A nanobody against a four-helix bundle from Psychrobacillus

The target is a four-helix bundle protein from an unclassified Psychrobacillus, possibly one domain of a larger chain. The site is a helical surface where acidic side chains lie among aromatic and aliphatic ones.

Target sequence: MQIETLRNMSIYDKALDLCFVSYEFIEKHQNQIALEDAFKIRRMVTRIPVKIATAIGQNNMKLRFKRLNDAKIELQKLEQMLDKLHKKVEIIYEYGFEVDYYSGELMRLLNGYFGWLKRNLEE

Starting nanobody: QVQLQESGGGLVQAGGSLRLSCAASGRTFSTYAMGWFRQAPGKEREFVTAISPSGRITNYADSVKGRFTISRDNAKNTAYLQMNSLKPEDTAVYYCAGGRKLRLDDEDEYDYWGQGTQVTVSS

A model of the two together, with the target as the first chain:
């Protein structure tokens, strides 16, 4: 099995984990999170695994890199939104910690893959 | 704002088990990640294990994986460390700690500390 295939499965799996814990976060804290913010978070965490899956399906490595970067940008927006929410509402840290944790894990995995892609784009 | 009290330490023979408790005062226990660290005589304090605020994420030092289990009961404001198959090398003062930062294995990321409880494993 190629190391790229294992890396892609790990990235996609982590994006699904992020989606799951984000929905739980919203459910558990629905009285402390504005409806507009809950909607935005659900949309972001649902779109990220879709963007990753679409990128993984690209044979062109430069296009794959570009599409994975779109997922990274969405993840960065999510992290910024969560940071603002944590400053406003302390109690959301119970389930919000795990959203932040999985977001960071996914970011680490994406950045590692970008490094691999850059080294291999000469092919 | 948060006070932590360890209990359950003592003397046990190698191969035995102990269960440590970390009771927290304060109303925001469920928003803190909880960690266990230990310090043997003449050594630096080292990471043992940690658990996220909701309990979903756990992290273990390699030296204790498979033998120790961390858990928490947010309704009782208590974290637990079940220590099985104890070895003389596990002899140390065990500290519980609470924090909200994501690097669960970094002692500098924890804001609140208990006083420690002695665990002694005889051969």

All structures and outcomes here come from computation, and none has been measured. Residues are numbered sequentially along each chain, without an antibody numbering scheme. Every mutation is in the nanobody, and each design is compared with the parent sequence, the best one so far.

What does T31E+R56G do? Thr31 in CDR1 rests against the target's Ile91 and Tyr93. Arg56 in CDR2 touches the target's Phe20 and Val21 and forms salt bridges with its Glu24 and Glu98. The pair is computed to be strongly unfavorable, with no reliable binding arrangement. Losing a positive charge and adding a negative one probably suits this acidic surface poorly, though the two effects cannot be separated.

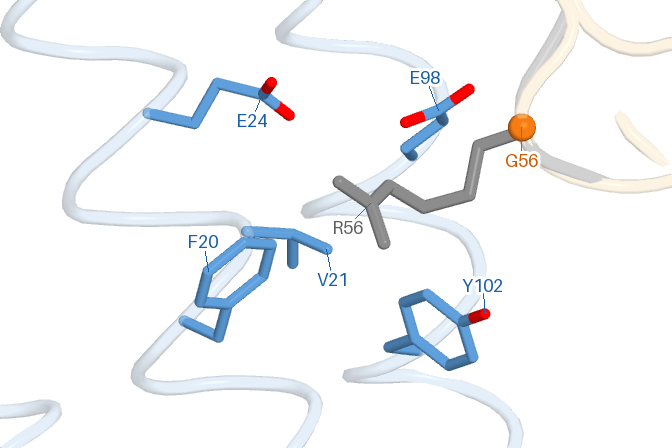
R56G, overlaid on the parent's pose near the target's Glu24 and Glu98, with the old side chain gray, the new residue orange and target residues blue. These views use one predicted model apiece and draw its polar contacts as dashes; only those that persist from model to model count as bonds in the text.

How does R100S+L102V fare in CDR3? Arg100 forms a salt bridge with the target's Glu90 and leans on its Tyr93, while Leu102 meets its Phe97, Asp100 and Tyr101. This design is computed to be highly unfavorable and cannot be placed with confidence. Serine cannot replace the salt bridge, a plausible cause, but valine also shortens a hydrophobic contact.

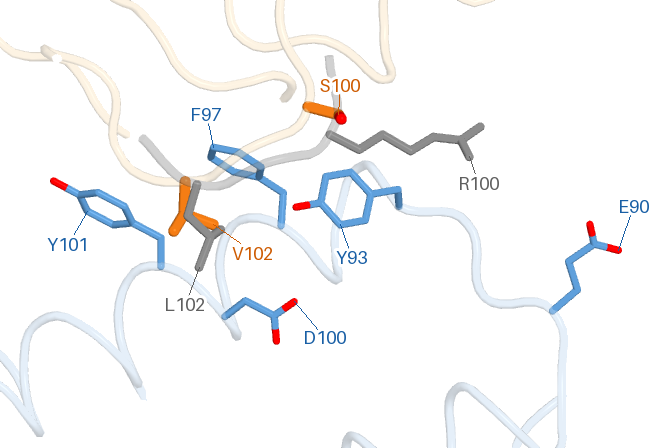
R100S+L102V beside the target's Glu90, Tyr93, Phe97, Asp100 and Tyr101.

What about S52A? Ser52 in CDR2 touches the target's Phe97 and hydrogen-bonds to its Glu98. The mutation is computed to be unfavorable. Alanine keeps only the Phe97 contact, suggesting that the hydroxyl is useful beside the carboxylate.

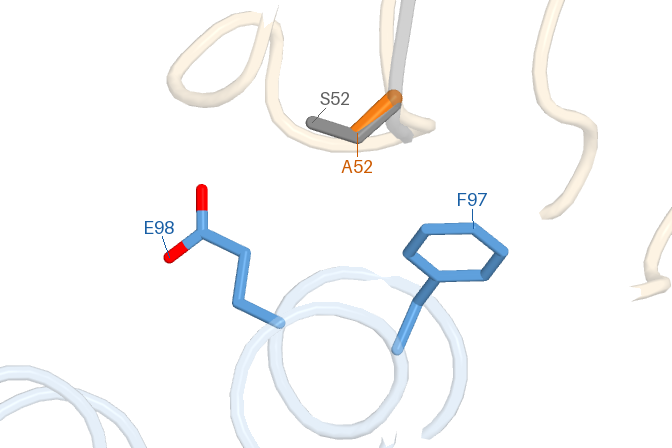
S52A beside the target's Phe97 and Glu98.

And S54N, in the same loop? Ser54 lies against the target's Glu94 and Tyr95, with a backbone hydrogen bond to Glu94 and a further hydrogen bond to Glu98. The change is computed to be favorable and enters the parent sequence. Asparagine keeps these contacts except the backbone bond, so they do not explain the gain.

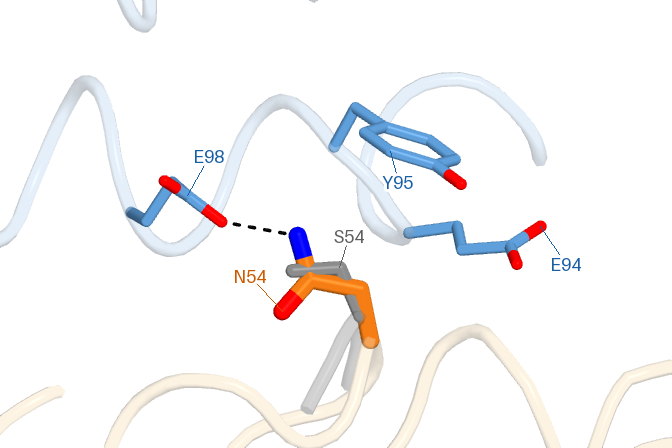
S54N with the target's Glu94, Tyr95 and Glu98.

What follows from T28L+L102V? Thr28 in CDR1 only grazes the target's Glu90, and Leu102 sits against its Phe97, Asp100 and Tyr101. Together the mutations are computed to be favorable, and both are carried forward. Leu28 makes fuller contact with Glu90, while Val102 retains all of leucine's partners. Neither can take sole credit, but valine's acceptability here points to the loss of Arg100 as the trouble in R100S+L102V.

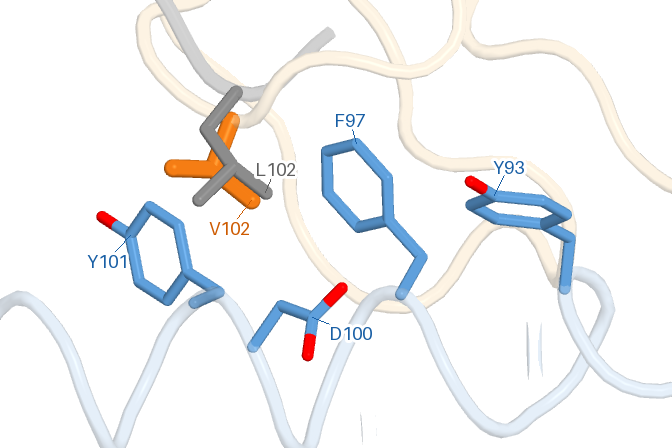
L102V among the target's Tyr93, Phe97, Asp100 and Tyr101.

How is S30G+R56W received? Ser30 in CDR1 touches the target's Glu94, and Arg56 bridges its Glu24 and Glu98. The combination is computed to be strongly unfavorable, leaving the complex uncertain. Tryptophan offers bulk without charge, and glycine may loosen CDR1.

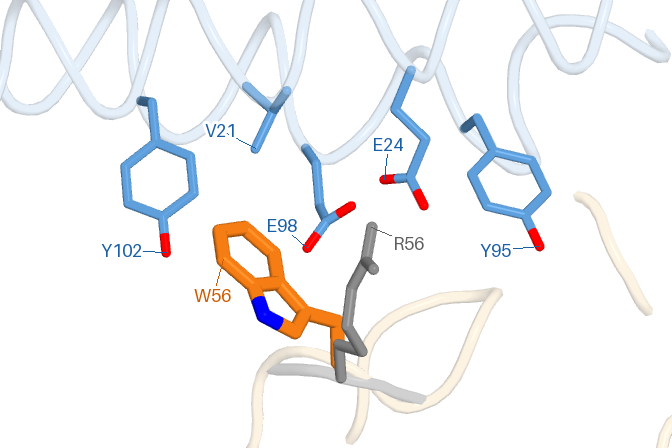
R56W, overlaid on the parent's pose, near the target's Glu24, Tyr95 and Glu98.

What happens with S52T+P53N? In the current parent sequence both CDR2 residues contact the target's Phe97, and Pro53 also meets its Glu94. The result is computed to be very unfavorable, and no dependable pose emerges. Threonine's extra methyl may crowd the site, or the loop may need proline's rigid, nonpolar ring.

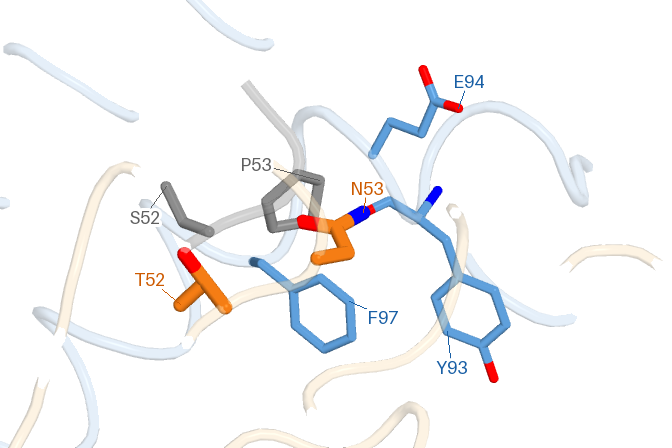
S52T+P53N near the target's Tyr93, Glu94 and Phe97.

And S30P+T31V in CDR1? Ser30 adjoins the target's Glu94, and Thr31 its Ile91 and Tyr93. This pair is computed to be strongly unfavorable, again without a trustworthy placement. Valine has threonine's shape but lacks its hydroxyl, while proline constrains the backbone. Either could unsettle the loop.

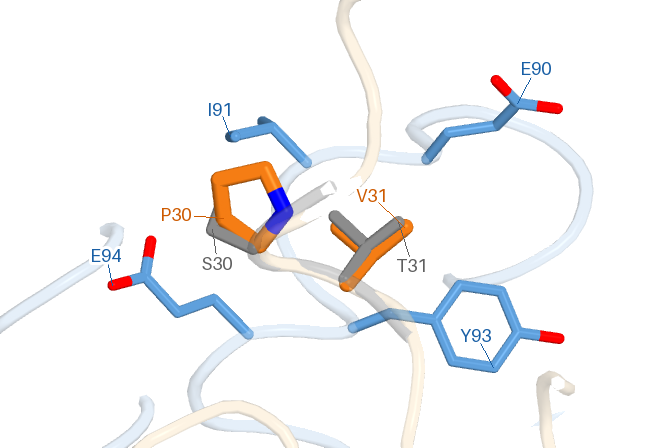
S30P+T31V, overlaid on the parent's pose, by the target's Glu90, Ile91, Tyr93 and Glu94.

What does one more carbon do in V102I? Val102 touches the target's Phe97, Asp100 and Tyr101. The mutation is computed to be roughly neutral, so valine stays. Isoleucine meets the same residues, and this largely aromatic patch seems to accept either branched side chain.

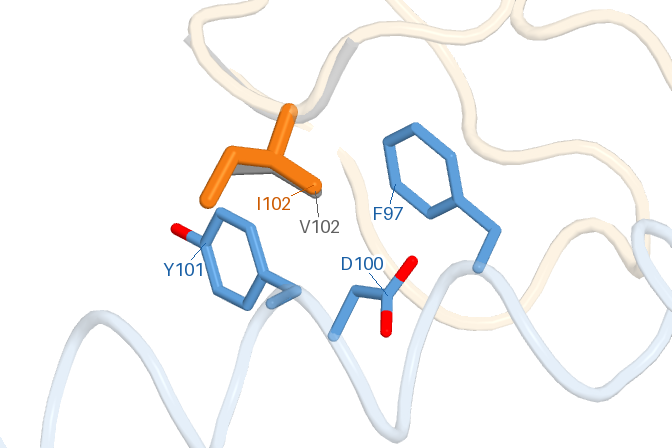
V102I against the target's Phe97, Asp100 and Tyr101.

Where does I57Y lead? Ile57 in CDR2 rests on the target's Glu98 and Tyr101. This single change is computed to be highly unfavorable, and the nanobody's position becomes uncertain. The long, flat ring probably cannot fit where the compact isoleucine does.

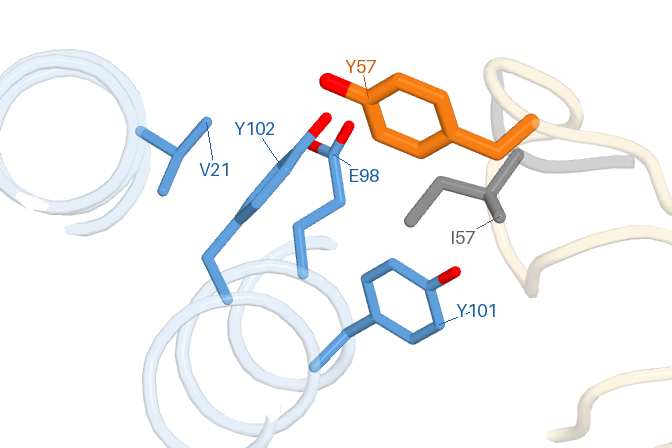
I57Y, overlaid on the parent's pose, near the target's Glu98, Tyr101 and Tyr102.

What comes of P53D+R56L? Pro53 contacts the target's Glu94 and Phe97, and Arg56 pairs with its Glu24 and Glu98. The design is computed to be strongly unfavorable, with no convincing complex. Aspartate would bring negative charge near Glu94, and leucine cannot form salt bridges, so both may weaken the electrostatic match.

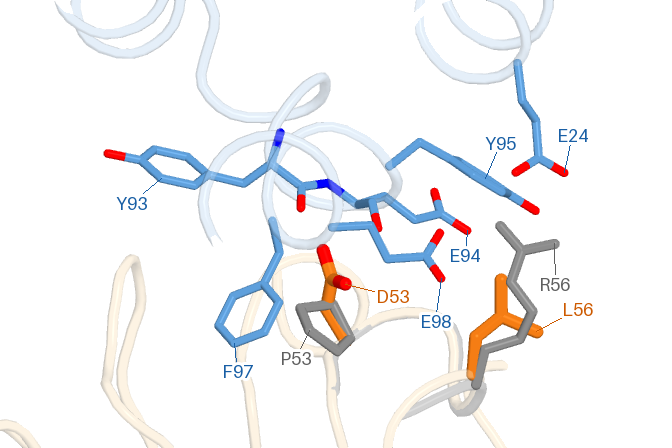
P53D+R56L, overlaid on the parent's pose, near the target's Glu24, Glu94, Phe97 and Glu98.

How about S30T+T31L? Ser30 meets the target's Glu94, and Thr31 its Ile91 and Tyr93. These mutations are computed to be very unfavorable. Thr30 keeps Glu94, but Leu31 holds Ile91 while trading Tyr93 for Glu90. The nanobody's Leu28 loses Glu90 and its Pro53 loses Glu94. Although Ile57 gains the target's Phe97 and Arg100 gains a backbone hydrogen bond with its Tyr93, the larger side chains seem to shift CDR1 into a poorer fit.

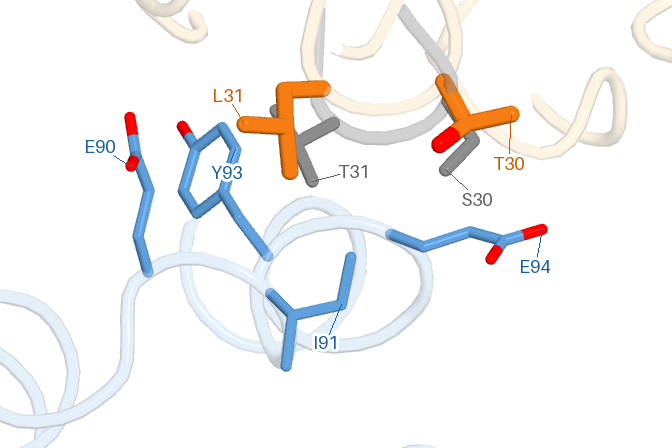
S30T+T31L with the target's Glu90, Ile91, Tyr93 and Glu94.

What is the effect of T31N+N54K? Thr31 touches the target's Ile91 and Tyr93, while Asn54 now touches its Tyr95 and hydrogen-bonds to its Glu98. The outcome is computed to be strongly unfavorable. Asn31 keeps only Tyr93, and the nanobody's Arg100 loses its close fit against the target's Glu90. Lys54 reaches Glu94, Tyr95 and Glu98 but forms no salt bridge, so its charge apparently does little to offset the losses.

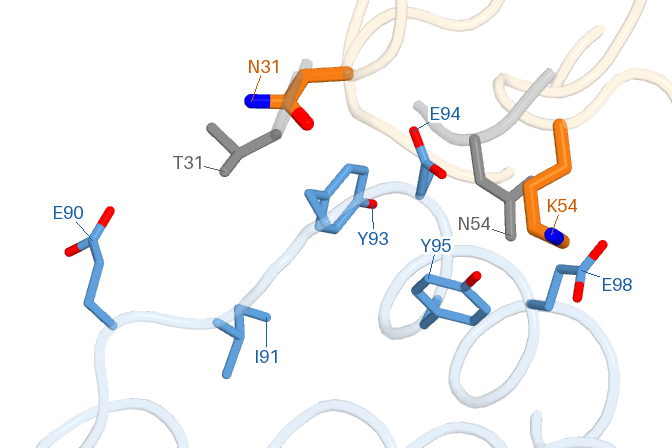
T31N+N54K near the target's Ile91, Tyr93, Glu94, Tyr95 and Glu98.

And T31D on its own? The threonine again starts against the target's Ile91 and Tyr93. The mutation is computed to be highly unfavorable. Asp31 stays on Tyr93 and hydrogen-bonds to the target backbone at Tyr93 and Glu94, but gives up Ile91. The nanobody's Leu28 and Arg100 both lose the target's Glu90, salt bridge included, although Arg100 gains a backbone hydrogen bond with Tyr93. New hydrogen bonds do not seem to repay these losses. Given the other replacements at this position, threonine's particular mix of small size, methyl and hydroxyl may be what fits.

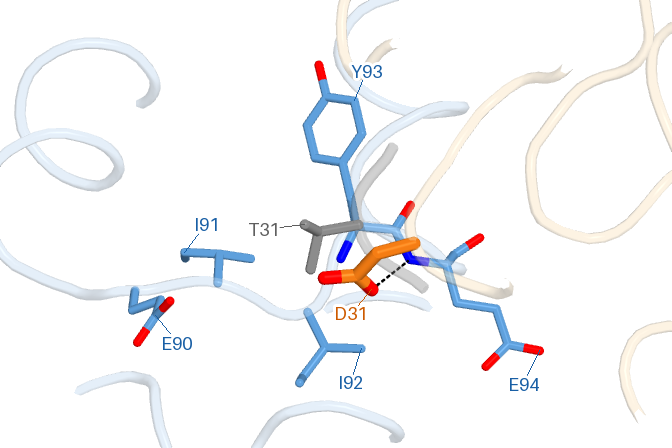
T31D among the target's Glu90, Ile91, Tyr93 and Glu94.

What does R56V+V102D bring? Arg56 bridges the target's Glu24 and Glu98, and Val102 contacts its Phe97, Asp100 and Tyr101. The pair is computed to be strongly unfavorable. Val56 merely touches Glu98, and the nanobody's Ser30 loses the target's Glu94. Asp102 keeps valine's neighbors but sets a negative charge beside the target's Asp100. Lost attraction and added repulsion probably both contribute.

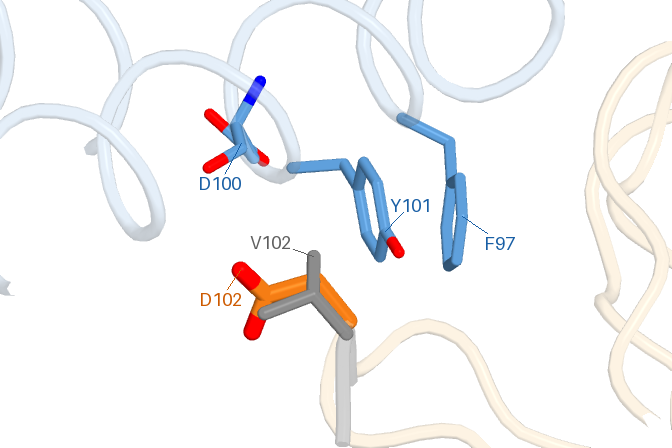
V102D beside the target's Phe97, Asp100 and Tyr101.

How does L28M+N54I compare? Leu28 touches the target's Glu90, and Asn54 meets its Tyr95 and hydrogen-bonds to its Glu98. The design is computed to be favorable and becomes the parent sequence. Met28 reaches Ile91 as well as Glu90. Ile54 gives up the hydrogen bond but lies against Glu94, Tyr95 and Glu98, and the nanobody's Ser30 gains a hydrogen bond to Glu94. Broader nonpolar contact may be the reason, since even glutamate has a hydrocarbon stem, but neither mutation is tested alone.

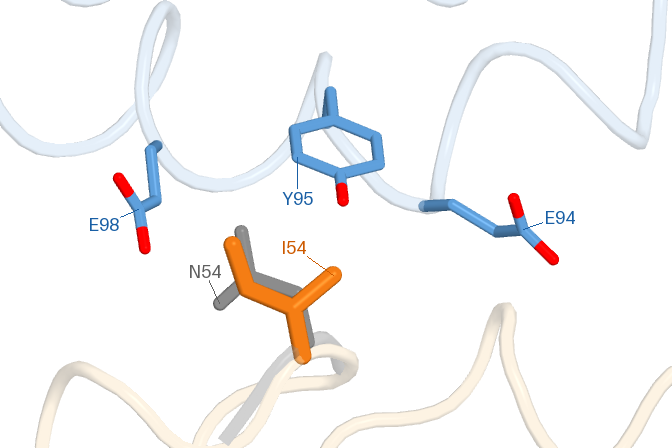
N54I against the target's Glu94, Tyr95 and Glu98.

This last design is the best overall. It carries T28M+S54I+L102V relative to the start, is computed to be far more favorable, and has a confidently predicted interface.

Final nanobody: QVQLQESGGGLVQAGGSLRLSCAASGRMFSTYAMGWFRQAPGKEREFVTAISPIGRITNYADSVKGRFTISRDNAKNTAYLQMNSLKPEDTAVYYCAGGRKVRLDDEDEYDYWGQGTQVTVSS

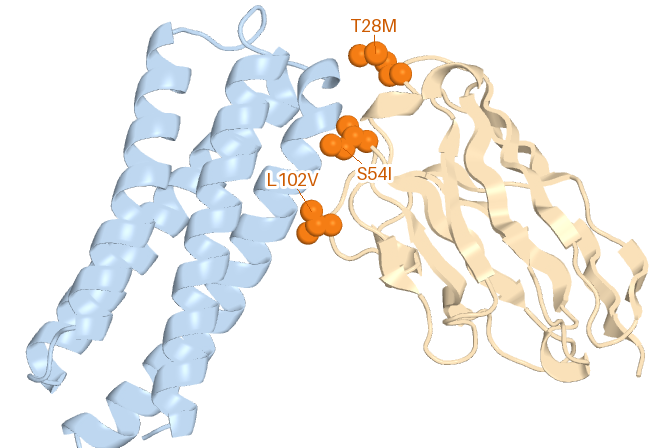
The final complex, with the target pale blue, the nanobody pale orange and the side chains that differ from the start as orange spheres.

So what does this target want? The predictions favor arginines facing its acidic residues: the nanobody's Arg56 toward Glu24 and Glu98, and its Arg100, joined in the final model by Arg27, toward Glu90. Arg56 and Arg100 are only ever replaced alongside other mutations, so their importance is inferred. Around the target's Phe97 and Tyr101, the predictions favor compact nonpolar residues: the nanobody's Pro53, Ile57 and valine or isoleucine at 102, supported by the untested Ala33 and Leu104. They also favor keeping the small hydroxyl residues Ser30, Thr31 and Ser52, and adding nonpolar reach with Met28 and Ile54 together.

The designs predicted to fare poorly are those that remove the arginines, add acidic side chains at nanobody positions 31, 53 or 102, put tyrosine at 57, or disturb Thr31, Ser52 or Pro53.